How do you get a small helical protein to settle on a surface that is greasy and polar at once? Our target, a copper-binding protein, presents a tryptophan and several aliphatic side chains next to charged arginines and stretches of accessible backbone. Covering such a surface displaces water, and any polar group buried along the way needs a new partner.

Here is the target sequence: MHTPLRIAGLAASLLCAALPASARDLTKGRTDLPDLVLGDDQGNDYAVSAKDIEMEAGKAYRLRITAKGQKEYKFFAPEFFRGVWMNQIIVNHLEVHMAGPPHHLEFDDQGTMEVEFVTVRAGEFPWFVQGLESRGMTGRFIVK

And here is our starting design, a 64-residue minibinder: SYSPEYYFEEFLREARELLDSGNATEGDIFQLFLKYFDKLIDSPYYDEFYAEAFAAKNYIRRRQ

The predicted pose of the binder on its target:
Amino acid sequence: MHTPLRIAGLAASLLCAALPASARDLTKGRTDLPDLVLGDDQGNDYAVSAKDIEMEAGKAYRLRITAKGQKEYKFFAPEFFRGVWMNQIIVNHLEVHMAGPPHHLEFDDQGTMEVEFVTVRAGEFPWFVQGLESRGMTGRFIVK
Amino acid sequence: SYSPEYYFEEFLREARELLDSGNATEGDIFQLFLKYFDKLIDSPYYDEFYAEAFAAKNYIRRRQ
Repeated sequence: MHTPLRIAGLAASLLCAALPASARDLTKGRTDLPDLVLGDDQGNDYAVSAKDIEMEAGKAYRLRITAKGQKEYKFFAPEFFRGVWMNQIIVNHLEVHMAGPPHHLEFDDQGTMEVEFVTVRAGEFPWFVQGLESRGMTGRFIVK
Repeated sequence: SYSPEYYFEEFLREARELLDSGNATEGDIFQLFLKYFDKLIDSPYYDEFYAEAFAAKNYIRRRQ
């Protein structure tokens, strides 16, 4: 079994440039997708703003996922998350830099999580709010 | 064509070379990820492949 963390002990160069144009290109030109809103402020905790979100493969995106309802929302899209290059997640202007894709995003209160990623694999990838699928809280990320 | 194990080992070798060069960028790691993505996405090595790519990316970020 290969260890996922082999970098410890490497003689890494401090001359590794600040975010050069190539790294900034991965974050520049990012397209904002329509917000995915869970629940509404009119008392429908099972509302969704859209079921299908369309993207192009090989493009950098930002998706804001916003909980407006009063329920706990456990947002899952494991096949999508594993198939994109996840740059970071932003919560309240704070950046989370991960060692892998998130398992899920959990909204215990109202708020917004921004996911920034580059699409790679074309396909249709389900998203769902765990436990609320039968209420219609499911959809697809469609990457062409 | 080669096995997924072969491609994963080649990815690890190339990633190590990039990091040892002292000049790798996050973009270089992303391009290397893309090079091996289709070879590994449906293999038992994919989760380790992703984790190693992100470990390399985060290592570069720490040195900036």

None of these binders has been made or tested, so every structure and every effect on binding is a computed prediction.

At the outset, the binder's second helix lies across target L26, W85, V118, V120 and R121. Its third helix runs along target R82 to N87 and the loop from H97 to P101. Each variant is compared with the parent sequence, meaning the best design so far, and mutations always refer to the binder.

We begin with G27N and E52K, and predicted binding is improved. In the second helix, G27 only grazes target L26, whereas the asparagine rests against target D25. In the third, E52 gives up a salt bridge to target R6, and the lysine finds no lasting partner. The binder also repositions, so we cannot assign the gain to either mutation. Both go into the parent sequence.

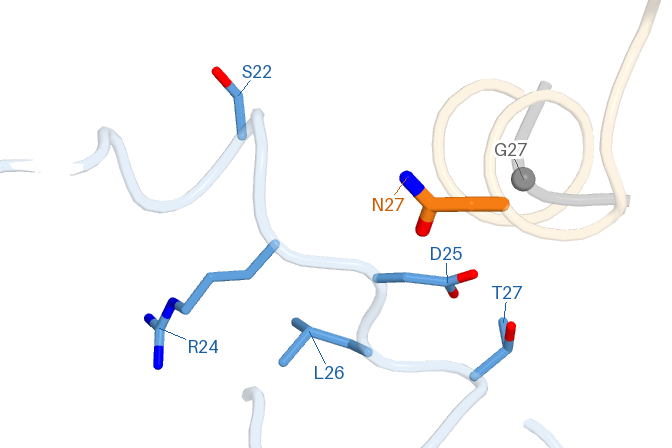
G27N near target R24, D25 and L26, with the old side chain in gray, the new one in orange and target residues in blue. Throughout, dashed lines are the polar contacts of just the one model drawn; only those that persist from model to model count as bonds in the text.

Next come I41V and K57Q, a pair predicted to be deleterious. Valine, in the loop between the second and third helices, still meets target R121 and adds a backbone hydrogen bond to target R82. But glutamine hardly reaches target W85, where the lysine's long chain lay. The binder moves, its F54 leaves target W85 and M86, and its Y50 loses a hydrogen bond to target V84. The contacts gained elsewhere apparently do not compensate.

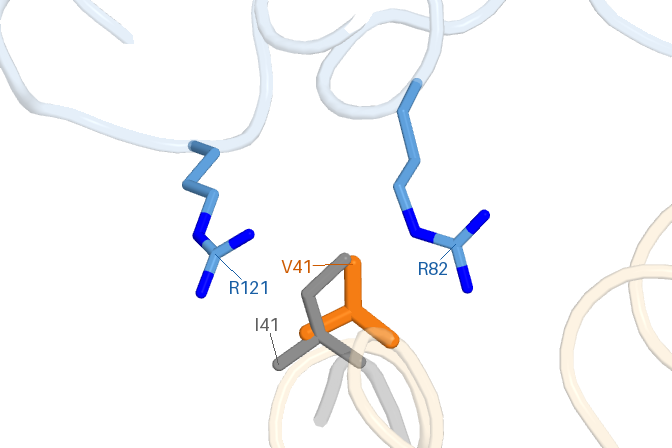
I41V beside target R82 and R121.

With N27I and Y50D, predicted binding is sharply reduced, and the complex can no longer be modelled reliably. In the parent sequence, N27 touches target D25, while Y50, in the third helix, hydrogen-bonds to the backbone of target V84 and M86 and lies against G100 and P101. A short, charged aspartate seems a poor substitute for that ring, though either mutation could contribute.

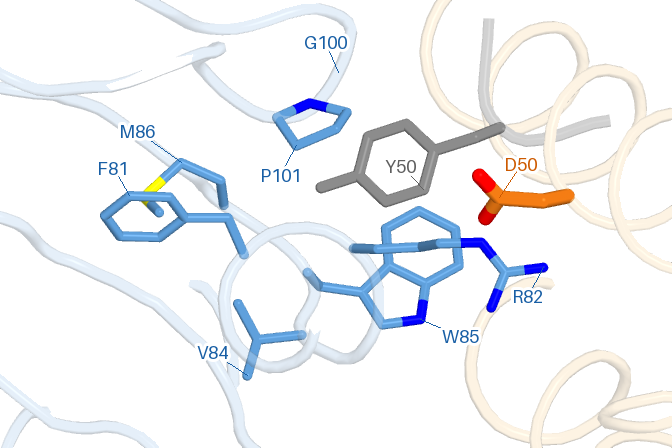
Y50D among target V84, W85, M86, G100 and P101.

The combination of F30Y and Y46Q is predicted to be strongly deleterious. Tyrosine at 30, in the second helix, keeps the phenylalanine's contacts with target L26, W85 and V118. Glutamine at 46, in the third, loses the tyrosine's hydrogen bond to the backbone of target R82 and most of its contact with that residue. This makes Y46Q the likelier cause, even though binder R61 picks up a salt bridge to target E95.

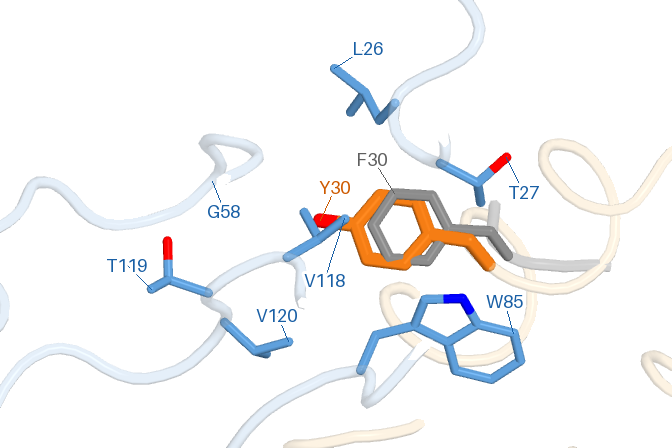
F30Y with target L26, T27, W85 and V118.

Now take Y50F alone: predicted binding is greatly reduced. The ring still sits against target G100 and P101, but the hydrogen bonds to the V84 and M86 backbone disappear. Since the only chemical difference is a hydroxyl, we can infer that a ring in this spot needs its polar tip to satisfy the target's backbone.

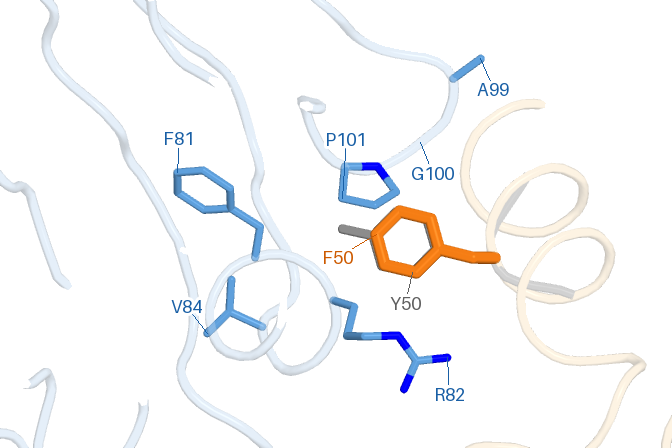
Y50F near target V84, G100 and P101, with the old binder laid onto the new pose.

Pair L34F with Y50D, and predicted binding is again drastically reduced. No dependable model of the complex emerges, so we cannot see whether phenylalanine fits where L34, in the second helix, meets target V120. The shared aspartate is the natural suspect, since burying a carboxylate is costly, but we have not seen it on its own.

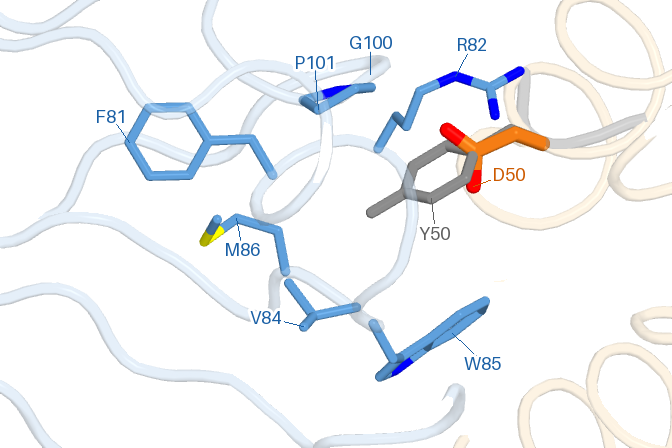
Y50D near target V84, M86 and P101, with the variant laid onto the earlier design's pose.

F33H together with Y50F is predicted to be highly deleterious. Histidine in the second helix preserves the contact that F33 makes with target W85. F50 again lacks the backbone hydrogen bonds, and now touches only target P101. Y50F suffices for a large predicted loss, so we learn little about the histidine.

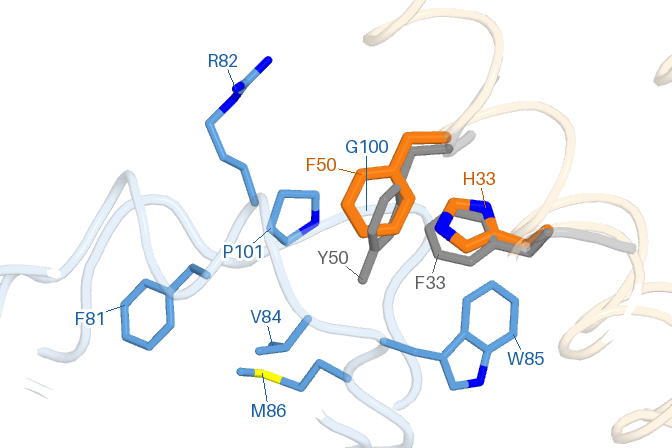
Y50F and F33H with target V84, W85, M86 and P101.

What about F54D? Predicted binding is essentially unchanged. The phenylalanine, in the third helix, lies against target W85, M86 and A99. Aspartate keeps only A99 but hydrogen-bonds to the backbone of target G100. Meanwhile, binder I29 reaches target W85, and binder K57 and R61 gain bonds to the target's M86 and N87 backbone. Polar contacts appear able to make up for this ring. We keep the parent sequence.

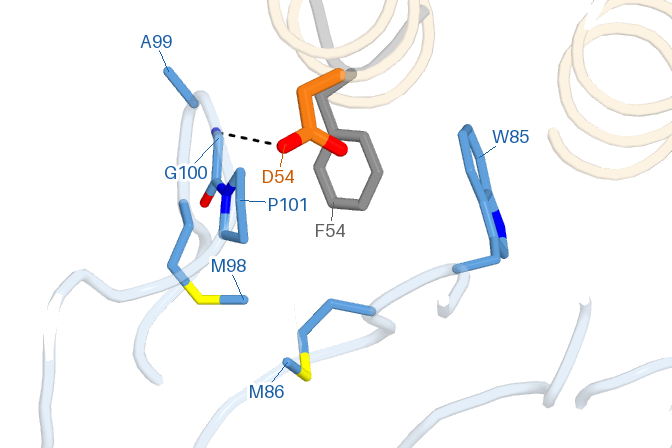
F54D among target W85, M86, A99 and G100.

The variant carrying F8S and D38F is predicted to be beneficial. Position 8, in the first helix, has no persistent contact with the target before or after. In the second helix, phenylalanine replaces an unengaged aspartate and settles against target V120 and R121, while binder D42 loses its salt bridge to R121. An aromatic ring suits both valine and the long, flat-ended side chain of arginine, so D38F probably supplies the gain, although it is not isolated. We carry both mutations forward.

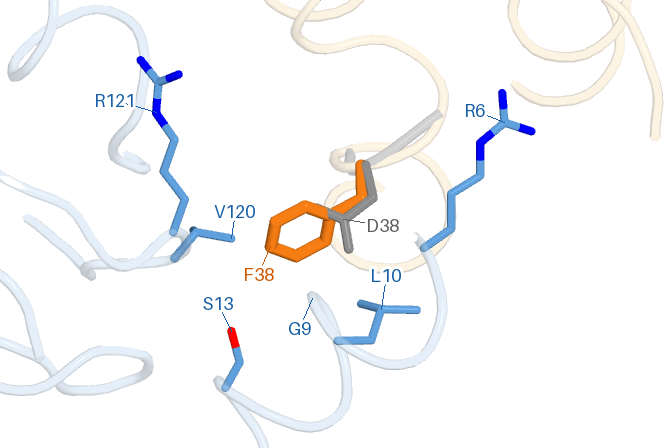
D38F near target V120 and R121, with the old binder laid onto the new pose.

For F30R, predicted binding is reduced. Arginine forms a salt bridge with target D25 and touches T27, W85 and V118, but it gives up the phenylalanine's contact with target L26. Presumably the ion pair does not repay the cost of putting a charge in place of a ring on this greasy patch.

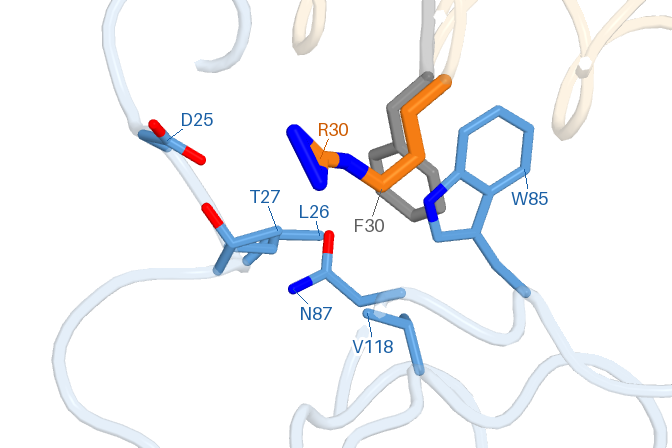
F30R with target D25, L26, W85 and V118.

Back in the loop, I41T is predicted to be severely deleterious. Isoleucine leans on target R121, and the smaller, more polar threonine scarcely reaches it. A new contact between binder F54 and target G100 does not rescue the variant. Hydrocarbon cover for that arginine seems to matter, though the contacts alone hardly explain so large an effect.

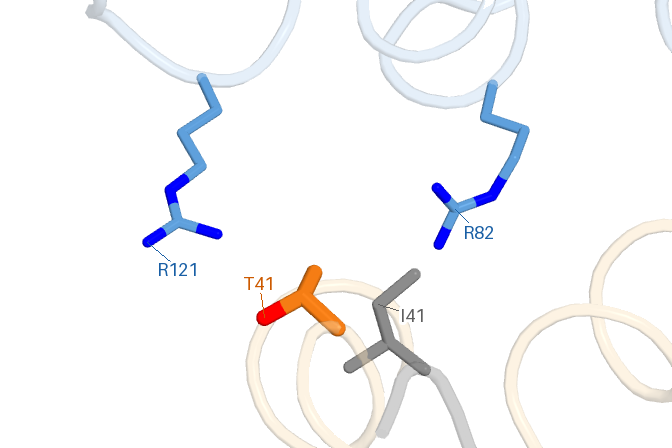
I41T beside target R82 and R121.

When we combine Q31D and Y50V, predicted binding is about the same. Valine loses the tyrosine's backbone hydrogen bonds and only brushes target P101, and binder K57 lets go of target N87. On the second helix, however, D31 turns a faint contact with target R24 into a salt bridge, and binder N27, I29 and F30 gain contacts with target L26, W85 and R24, respectively. These gains may offset the loss, or a small side chain may be easier to accommodate than a ring without its hydroxyl. Y50 is therefore replaceable in at least this setting, but we adopt neither mutation.

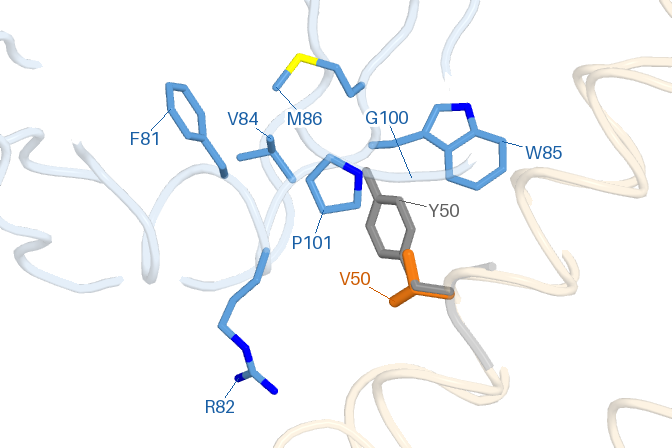
Y50V among target V84, M86, G100 and P101.

We turn to F54Q, and predicted binding is improved. Glutamine retains the ring's contacts with target W85 and A99, and trades simple contact with M86 for a hydrogen bond to its backbone. Binder I29 also comes against target W85. Compared with aspartate, glutamine is longer and uncharged, which plausibly lets it bond to backbone without abandoning the tryptophan. Q54 joins the parent sequence.

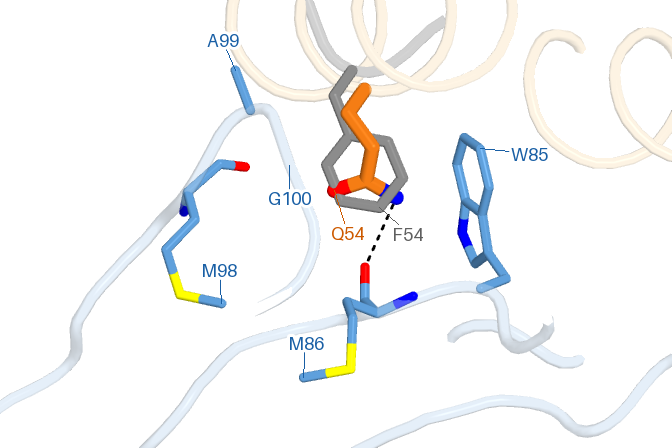
F54Q with target W85, M86 and A99.

With K57P, predicted binding is heavily reduced, and the binder has no credible placement on the target. The lysine lies along target W85 and hydrogen-bonds to the backbone of M86 and N87. Proline cannot reproduce that reach, and lacking an amide hydrogen, it probably disrupts the third helix as well.

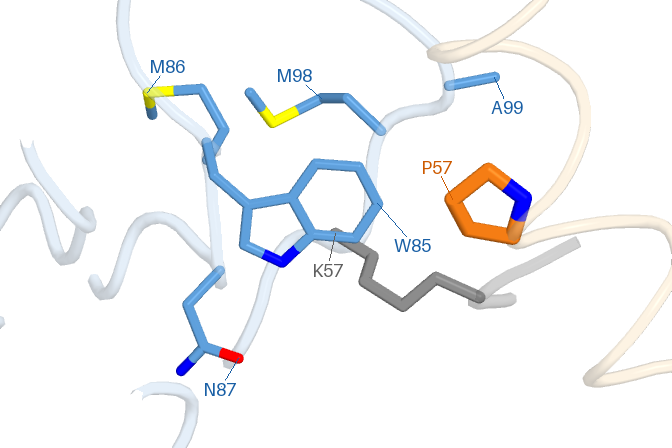
K57P near target W85, M86 and N87, with the variant laid onto the earlier design's pose.

Enlarging two rings, with F30Y and F33W, is predicted to be neutral. Y30 keeps the existing contacts and adds target T27, while W33 stays on target W85 and extends to V120. Binder Q31 also bonds to the backbone of target S22. There seems to be room here, but no reward for filling it. The result also supports our suspicion of Y46Q earlier.

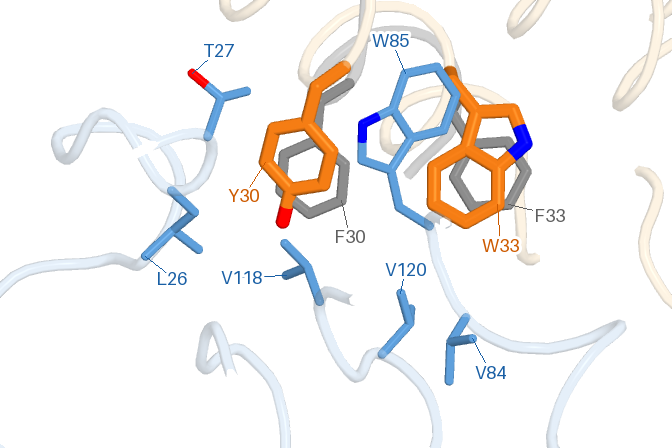
F30Y and F33W with target L26, T27, W85, V118 and V120.

P4Y leaves predicted binding unchanged. This position is in the first helix, and neither proline nor tyrosine engages the target in any sustained way, which is probably why the swap makes no difference.

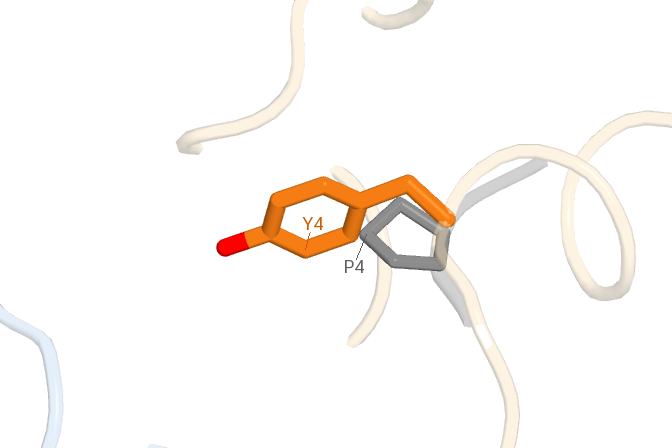
P4Y, with the old binder laid onto the new pose and no target residue close enough to be drawn.

For F30W with Q31E, the predicted effect is neutral. Tryptophan keeps target L26, W85 and V118 and spreads onto T27 and V120, but binder L34 loses its own contact with V120. The larger ring may simply take over its neighbor's surface. Glutamate at 31, unlike the earlier aspartate, makes no stable link to target R24.

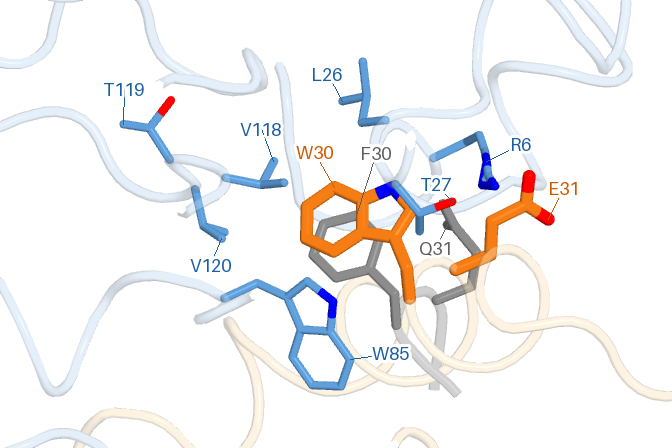
F30W and Q31E with target L26, T27, W85, V118 and V120.

Consider F37Y and A53M, for which predicted binding is effectively unchanged. In the second helix, tyrosine preserves the ring's contacts with target G83, V120 and R121, and adds hydrogen bonds to the G83 backbone and to R121. In the third, methionine touches target W85 as alanine does. The new bonds may merely replace bonds to water, or the two mutations may cancel.

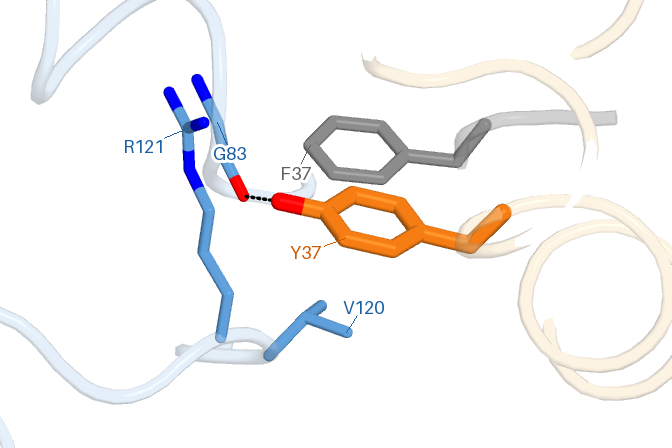
F37Y with target G83, V120 and R121.

The pair F30M and F38L is predicted to be deleterious. Methionine still meets target L26, W85 and V118, but leucine loses target V120 and keeps only a glancing contact with R121. Binder N27 gains a bond to the backbone of target L26, while binder I29 slips off target W85. The thinner coverage at 38 fits our reading of D38F, though methionine may share the responsibility.

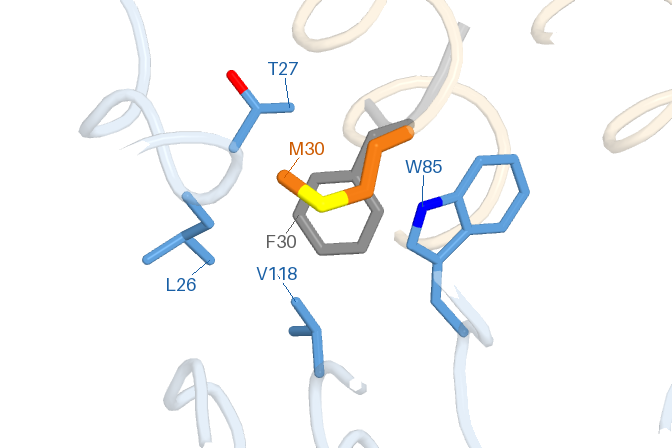
F30M with target L26, T27, W85 and V118.

That leaves the F54Q variant as our best design, carrying F8S, G27N, D38F, E52K and F54Q. Its predicted binding is greatly improved over the start, and its interface is modelled with confidence.

Here is its sequence: SYSPEYYSEEFLREARELLDSGNATENDIFQLFLKYFFKLIDSPYYDEFYAKAQAAKNYIRRRQ

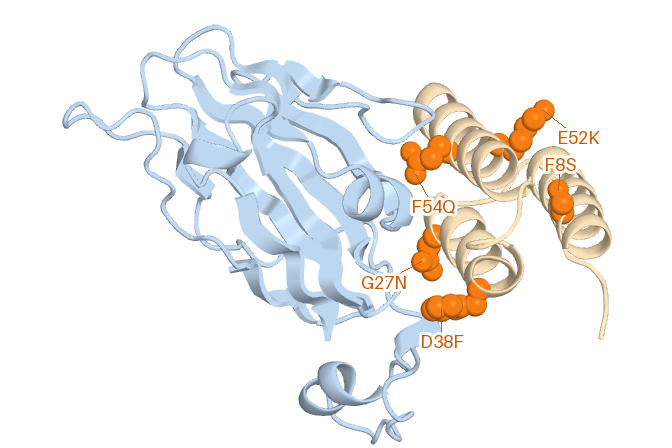
The whole final complex, with the target in pale blue, the binder in pale orange and the side chains that differ from the start as orange spheres.

So what does this target want? The predictions favor a nonpolar face on the binder's second helix. I29, F30 and F33 gather around target W85, with an aromatic ring preferred at 30. L34, F37, F38 and the loop residue I41 cover target V120 and R121, where a ring at 38 and a substantial aliphatic side chain at 41 look most useful.

On the third helix, the predictions favor side chains that lie against the target and also hydrogen-bond to its backbone: Y46 at target R82, Y50 at V84 and M86, Q54 at M86, and K57 at M86 and N87. Binder N58 and R61 continue the pattern at target M98 and N87, and D47 pairs with target R82, though none of these three is varied here.

They argue against arginine at 30, threonine at 41, proline at 57 and phenylalanine at 50, and, less cleanly, against aspartate at 50 and glutamine at 46. Larger rings at 30 and 33 bring no predicted gain. What the models favor is to cover the greasy patches while giving the neighboring backbone a polar partner that can reach it.